Side-chain changes in a minibinder for an ArsR family regulator

The target was an ArsR family transcriptional regulator from Bacillota.

Target sequence: MEENFILEKKKFIENYNLARPIMTILGDEVRQEILLTLIETGGTGGIRVGEIQKRSHVSRSAVSHHLKILLNAGIINMRREGTKNYYYIDFDDSTVKPVILFWQQVEPMLKRCIKERESRG

Starting binder sequence: SKEAIEIAEDFYKLLSFLVSIYILKLRLAAKEKGNKGLEKIIDAIEKVLRKIVKQAAEDLLDYLIKLEEMEKKEEKQ

All structures and effects described here came from computational predictions, evaluated at the binding interface, and none was measured.

1. The first candidate, L14Q+F17Y, changed two residues in the binder's first helix. L14 had rested against target M23, and F17 against target Q32, L35 and L36. Predicted affinity fell sharply, and the starting sequence remained the working design. The model could not place the candidate reliably. Both changes brought polar groups to largely greasy surfaces, where shedding water is costly, but their effects could not be separated.

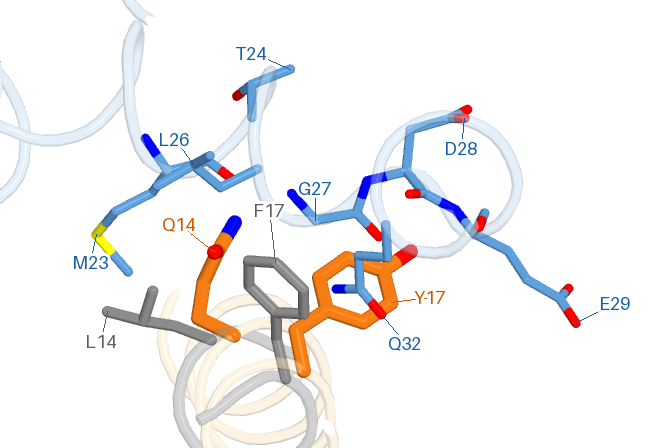
L14Q+F17Y is overlaid on the earlier pose near target M23, L26 and Q32, with old side chains gray, new ones orange and target residues blue. The close-ups each come from a single predicted structure, whose polar contacts are dashed; the text counts only contacts that most of the models share.

2. D10P+L14Y replaced the binder's D10, which lay against target Y16 and hydrogen-bonded to it, along with L14, the partner of target M23. The pair was computed to be highly unfavorable and was dropped. No dependable pose emerged. Proline lacks the backbone NH that a helix needs and may have distorted this one, though the bulky tyrosine could also have contributed.

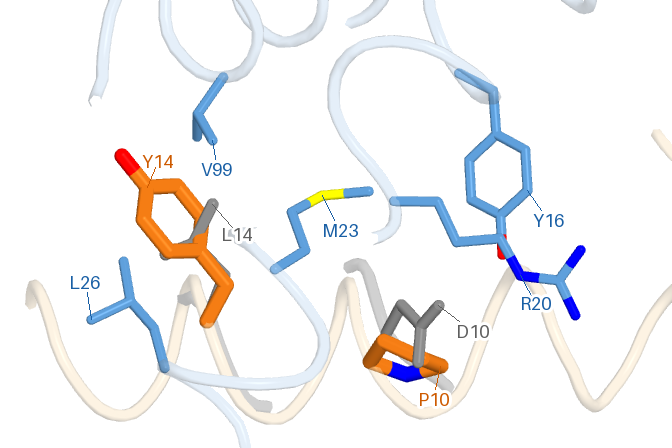
D10P+L14Y is shown with target Y16, R20, M23, L26 and V99.

3. K13L+L60Q involved both binder helices. K13 had packed on target G27 and shared a backbone hydrogen bond with target Q32, while L60, in the second helix, had touched target F12, V106 and M109. This candidate was predicted to bind far more weakly and was discarded. Its position on the target was uncertain. An amide would plausibly suit L60's hydrophobic surroundings poorly, but losing the lysine might have mattered as much.

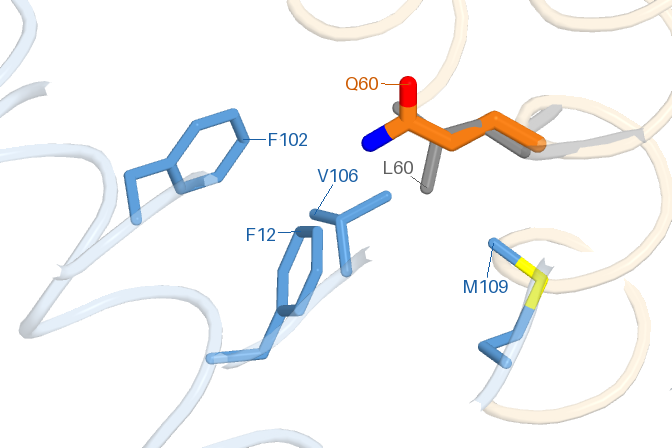
L60Q is superimposed on the earlier pose among target F12, F102, V106 and M109.

4. L14V shortened the binder leucine that touched target M23. Computed binding stayed about level, so leucine was retained. Valine kept the M23 contact and also met target W103, while binder F11 lost touch with target L110. The site seemed to accept a smaller hydrophobic residue without rewarding it.

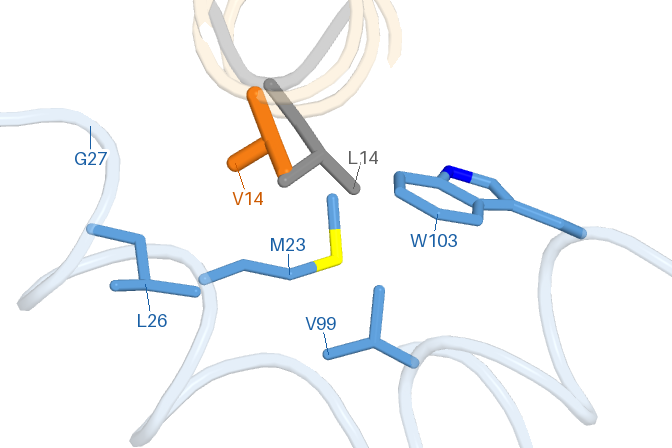
L14V appears beside target M23, L26, V99 and W103.

5. I7L exchanged the binder isoleucine lying against target F12 and Y16 for its isomer. By the model, the candidate was much less likely to bind, and I7 stayed. No trustworthy complex was obtained. Leucine branches one carbon farther from the backbone than isoleucine, so the fit against these two rings may have depended on shape as well as hydrophobicity.

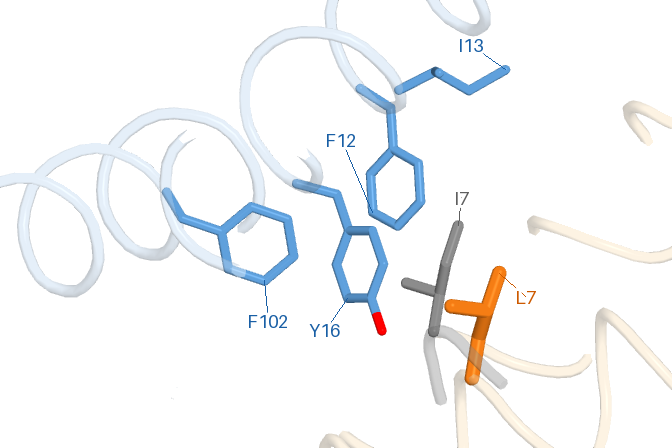
I7L is drawn with target F12, I13, Y16 and F102.

6. In E3R+L14F, the binder's E3 had only grazed target I13, and L14 had sat against target M23. Predicted affinity fell, and neither change was kept. The arginine formed a hydrogen bond to target N17, and the phenylalanine packed on target L26 and V99 in place of M23. These contacts did not explain the decline, which could not be assigned to either change alone.

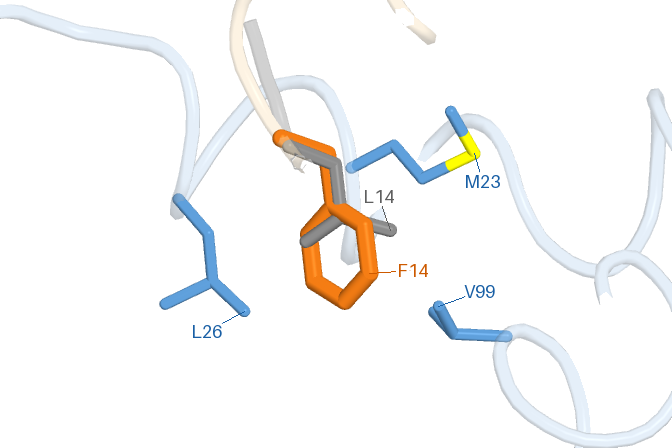
L14F is shown next to target M23, L26 and V99.

7. D10A+E71Q removed two negative charges from the binder. D10 had packed on and hydrogen-bonded to target Y16, and E71 had formed a salt bridge with target K9. Computed binding went down steeply, and the pair was rejected. The model settled on no clear arrangement. Alanine may have offered too little surface to replace the aspartate's contacts, or the neutral glutamine may have cost a useful attraction to K9.

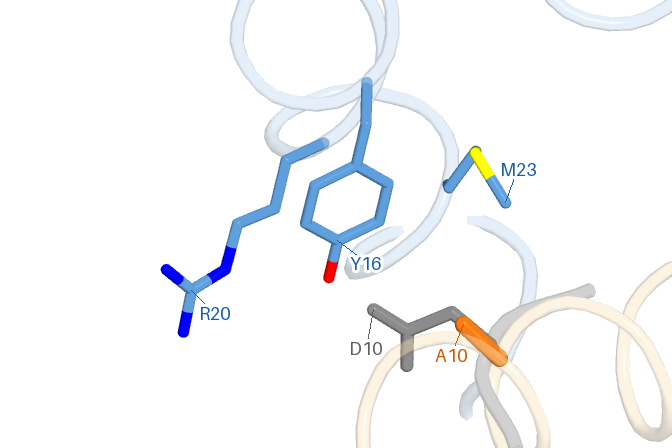
D10A is laid onto the earlier pose near target Y16, R20 and M23.

8. D10L put a hydrophobic side chain in place of the binder aspartate that hydrogen-bonded to target Y16. The candidate was predicted to bind more tightly and became the working design. Leucine gave up the hydrogen bond but still packed on Y16, and it reached target M23 and T24 as well. Covering this surface without partly burying a charge probably outweighed the lost bond. Alanine would have been too short to do the same.

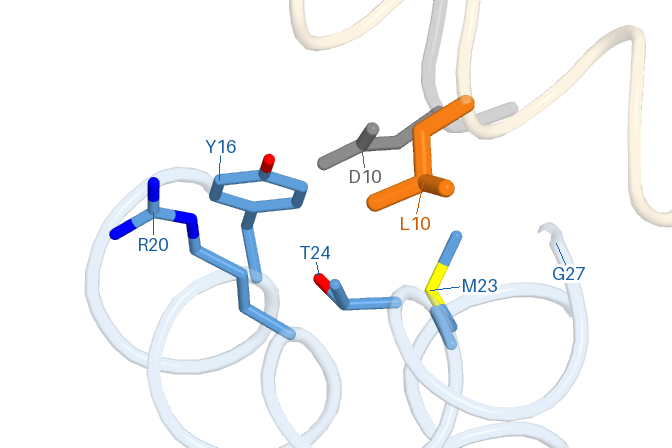
D10L is shown among target Y16, R20, M23, T24 and G27.

9. K13L was next made alone, on the design carrying L10. The binder's lysine had lain against target G27, with a backbone hydrogen bond to target Q32. Predicted affinity dropped a long way, so K13 was kept. The pose was too doubtful to interpret. A slender, flexible chain with a charged tip may have suited this spot better than a branched one. The result also suggested that K13L could have been enough to undermine candidate 3.

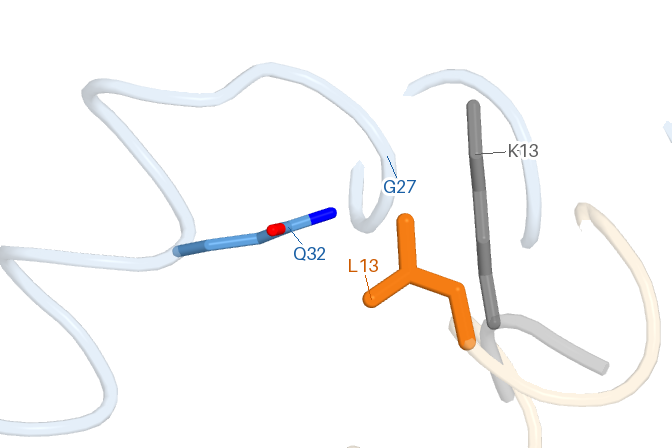
K13L appears with target G27 and Q32.

10. I7L was tried on the new working design, again altering the binder's contact with target F12 and Y16. It was computed to be strongly unfavorable and was not adopted. Once more the model found no convincing placement. The same result on two backgrounds strengthened the inference that isoleucine's particular shape mattered here.

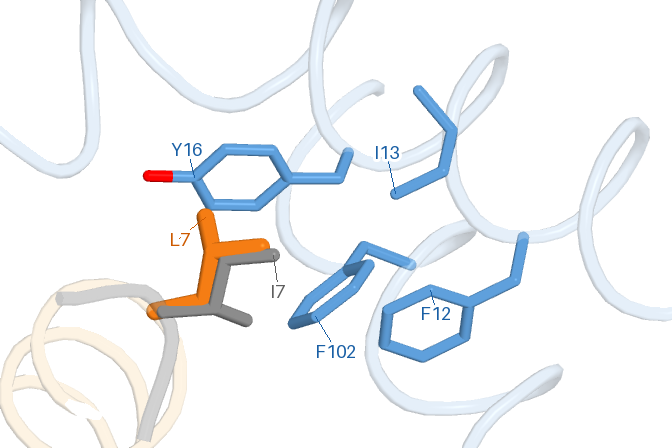
I7L is overlaid on the earlier pose beside target F12, I13, Y16 and F102.

11. F17L removed the binder ring that packed on target Q32, L35 and L36. The model rated this candidate far less likely to bind, and F17 remained. It yielded no reliable structure of the complex. Leucine preserved the hydrophobic character, so the likely loss was the broad, flat surface with which phenylalanine spanned all three neighbors.

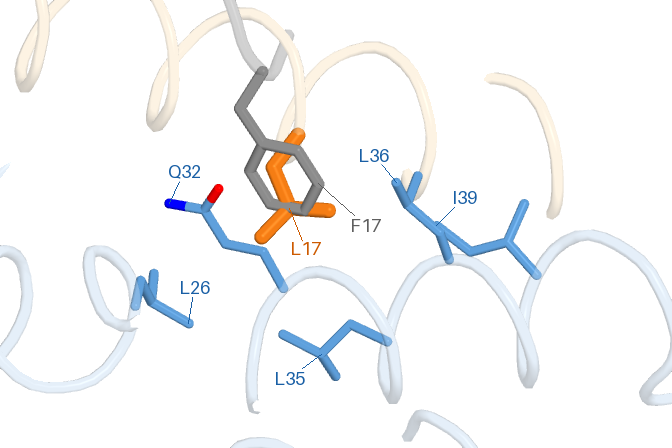
F17L is drawn with target L26, Q32, L35, L36 and I39.

12. L28Y enlarged the binder residue that touched target E40, farther along the first helix. Computed binding went down by a wide margin, and the change was set aside. Tyrosine made no lasting contact with the target, and binder L24 lost its packing on target L36. Although a tyrosine can hydrogen-bond to glutamate, this one apparently could not take up a useful position and may have disturbed the nearby fit.

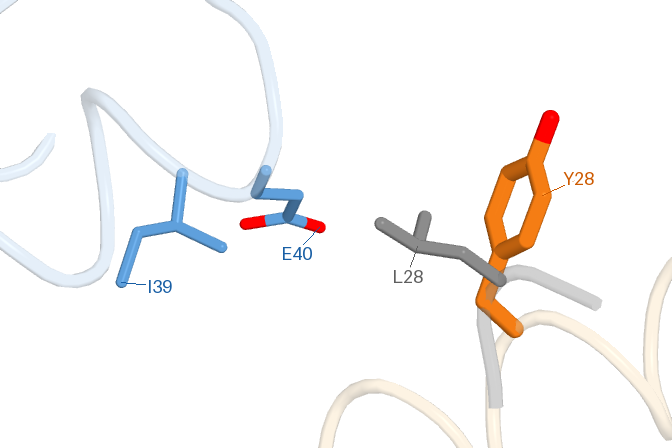
L28Y is shown near target I39 and E40.

13. L14F was now tested by itself. In the working design, binder L14 touched target M23, L26 and W103. Predicted affinity was essentially unchanged, and leucine stayed. The ring kept M23 and L26 and traded W103 for target V99, while binder F17 gained contact with L26. This cast some suspicion on E3R in candidate 6, although that background had also differed at binder position 10.

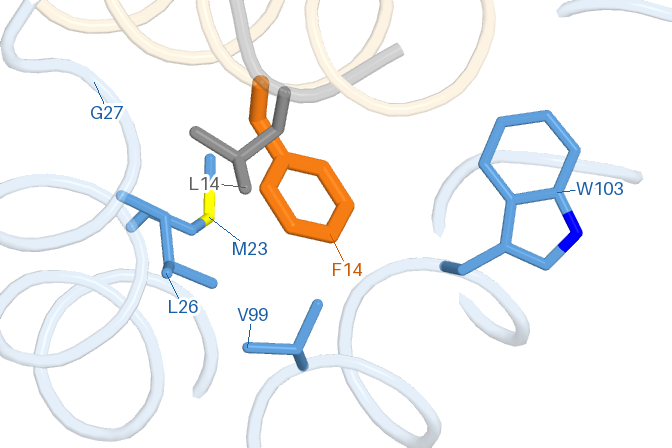
L14F appears among target M23, L26, V99 and W103.

14. L64A trimmed a leucine of the binder's second helix that rested on target F12. The candidate was predicted to bind much more weakly and was abandoned. The model could not say with confidence where it sat. Binder I7, L60 and L64 had all shared the F12 ring, so cutting one back to a methyl group probably left a gap in a hydrophobic cluster.

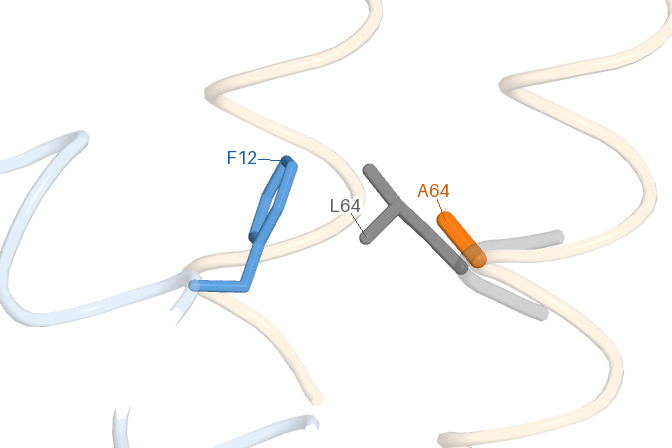
L64A is superimposed on the earlier pose next to target F12.

15. Y63F deleted the hydroxyl of binder Y63, a residue that hydrogen-bonded to target E8 and packed on target E8 and M109. The change was computed to be roughly neutral and was not carried forward. Phenylalanine touched target M109 and C113, while binder A56 and L60 lost their contacts with target L110 and M109, respectively. The hydrogen bond to E8 thus seemed dispensable.

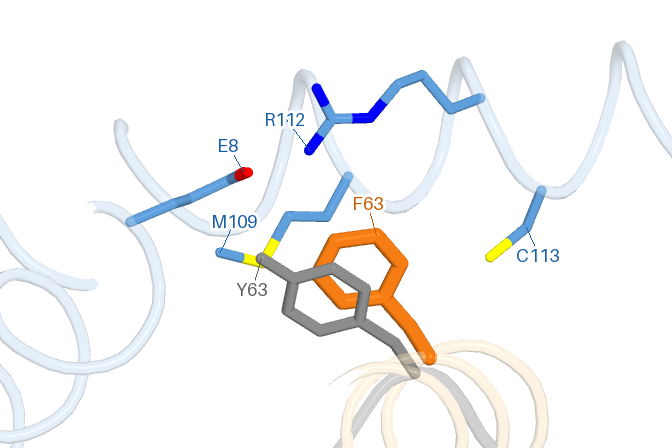
Y63F is shown with target E8, M109, R112 and C113.

16. L67F placed a ring where binder L67 met target F5 and K9. Computed binding hardly moved, leaving the working design as it was. The ring added target E8 to those contacts, and binder Y63 packed on and hydrogen-bonded to target R112. However, binder E74 came close to the like charge of target E2, and binder A56 and L60 lost the same contacts as in the previous candidate. Gains and losses may have canceled.

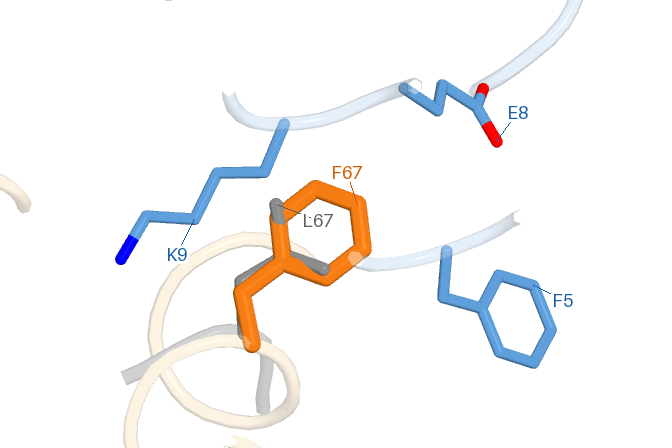
L67F is drawn beside target F5, E8 and K9.

17. Y63T+L67M changed binder residues one helical turn apart. Y63 had touched target E8 and M109, with a hydrogen bond to E8, and L67 had touched target F5 and K9. Predicted affinity rose, and both changes entered the working design. Threonine kept only M109, while methionine stretched across F5, E8, K9 and M109. Binder I7 gained target F102, although the binder's A56 and L60 again lost target L110 and M109. The smaller threonine may have made room for the flexible methionine, but neither change was tested alone.

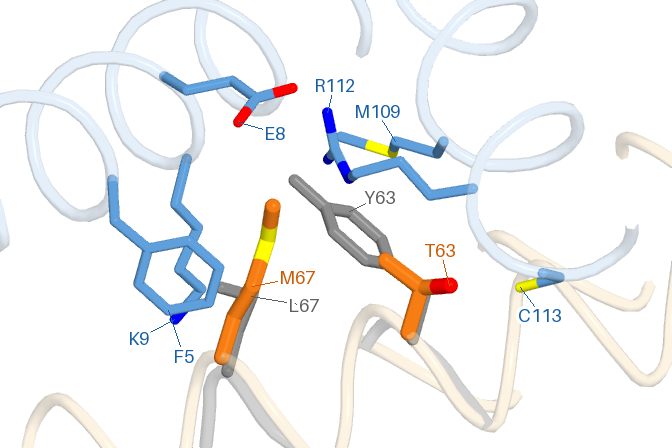
Y63T+L67M is shown with target F5, E8, K9, M109, R112 and C113.

18. L14V was revisited on this background, where binder L14 touched target M23 and L26. The candidate was predicted to bind about as tightly as the working design, which kept its leucine. Valine held M23 and exchanged L26 for target W103, and binder I7 lost target F102. As before, this position appeared to tolerate hydrophobic side chains of different sizes.

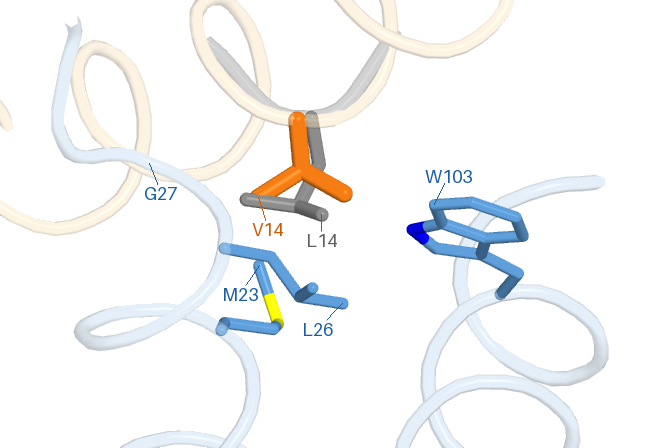
L14V appears near target M23, L26, G27 and W103.

The best design overall was candidate 17, carrying D10L+Y63T+L67M. Its interface was modelled with confidence, and it was predicted to bind more tightly than the starting design.

Final binder sequence: SKEAIEIAELFYKLLSFLVSIYILKLRLAAKEKGNKGLEKIIDAIEKVLRKIVKQAAEDLLDTLIKMEEMEKKEEKQ

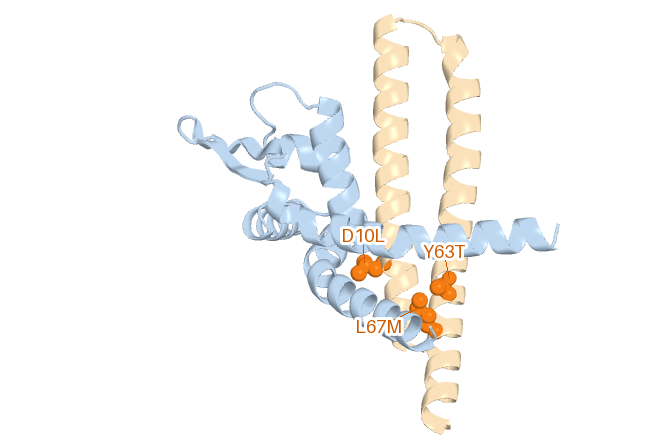
The whole final complex is shown with the target pale blue, the binder pale orange and the side chains that differ from the start as orange spheres.

The predictions favored a closely fitted, mostly hydrophobic face on both binder helices. On the first, they favored isoleucine at position 7 against target F12 and Y16, leucine at 10 across target Y16, M23 and T24, and lysine at 13 by target G27 and Q32. They also preferred phenylalanine at 17 against target Q32, L35 and L36, and leucine at 28 by target E40. Binder position 14 accepted leucine, valine or phenylalanine about equally.

On the second helix, the model favored leucine at 64 against target F12, and threonine at 63 paired with methionine at 67 over target F5, E8, K9 and M109. The final interface also used binder F11 and L60 on the hydrophobic patch around target V106, plus salt bridges from binder E6, D59 and E71 to target R20, R117 and K9, though none of these was varied alone.

The predictions argued against reshaping binder I7, making K13 hydrophobic, shrinking F17 or L64, and putting tyrosine at 28. Proline within the first helix and polar groups at hydrophobic contacts also looked risky, although they were tried only in pairs of changes. Both computed gains gave up a hydrogen bond and extended nonpolar packing, which suggested that a well-fitted hydrophobic side chain was worth more at those sites than the polar contact it replaced.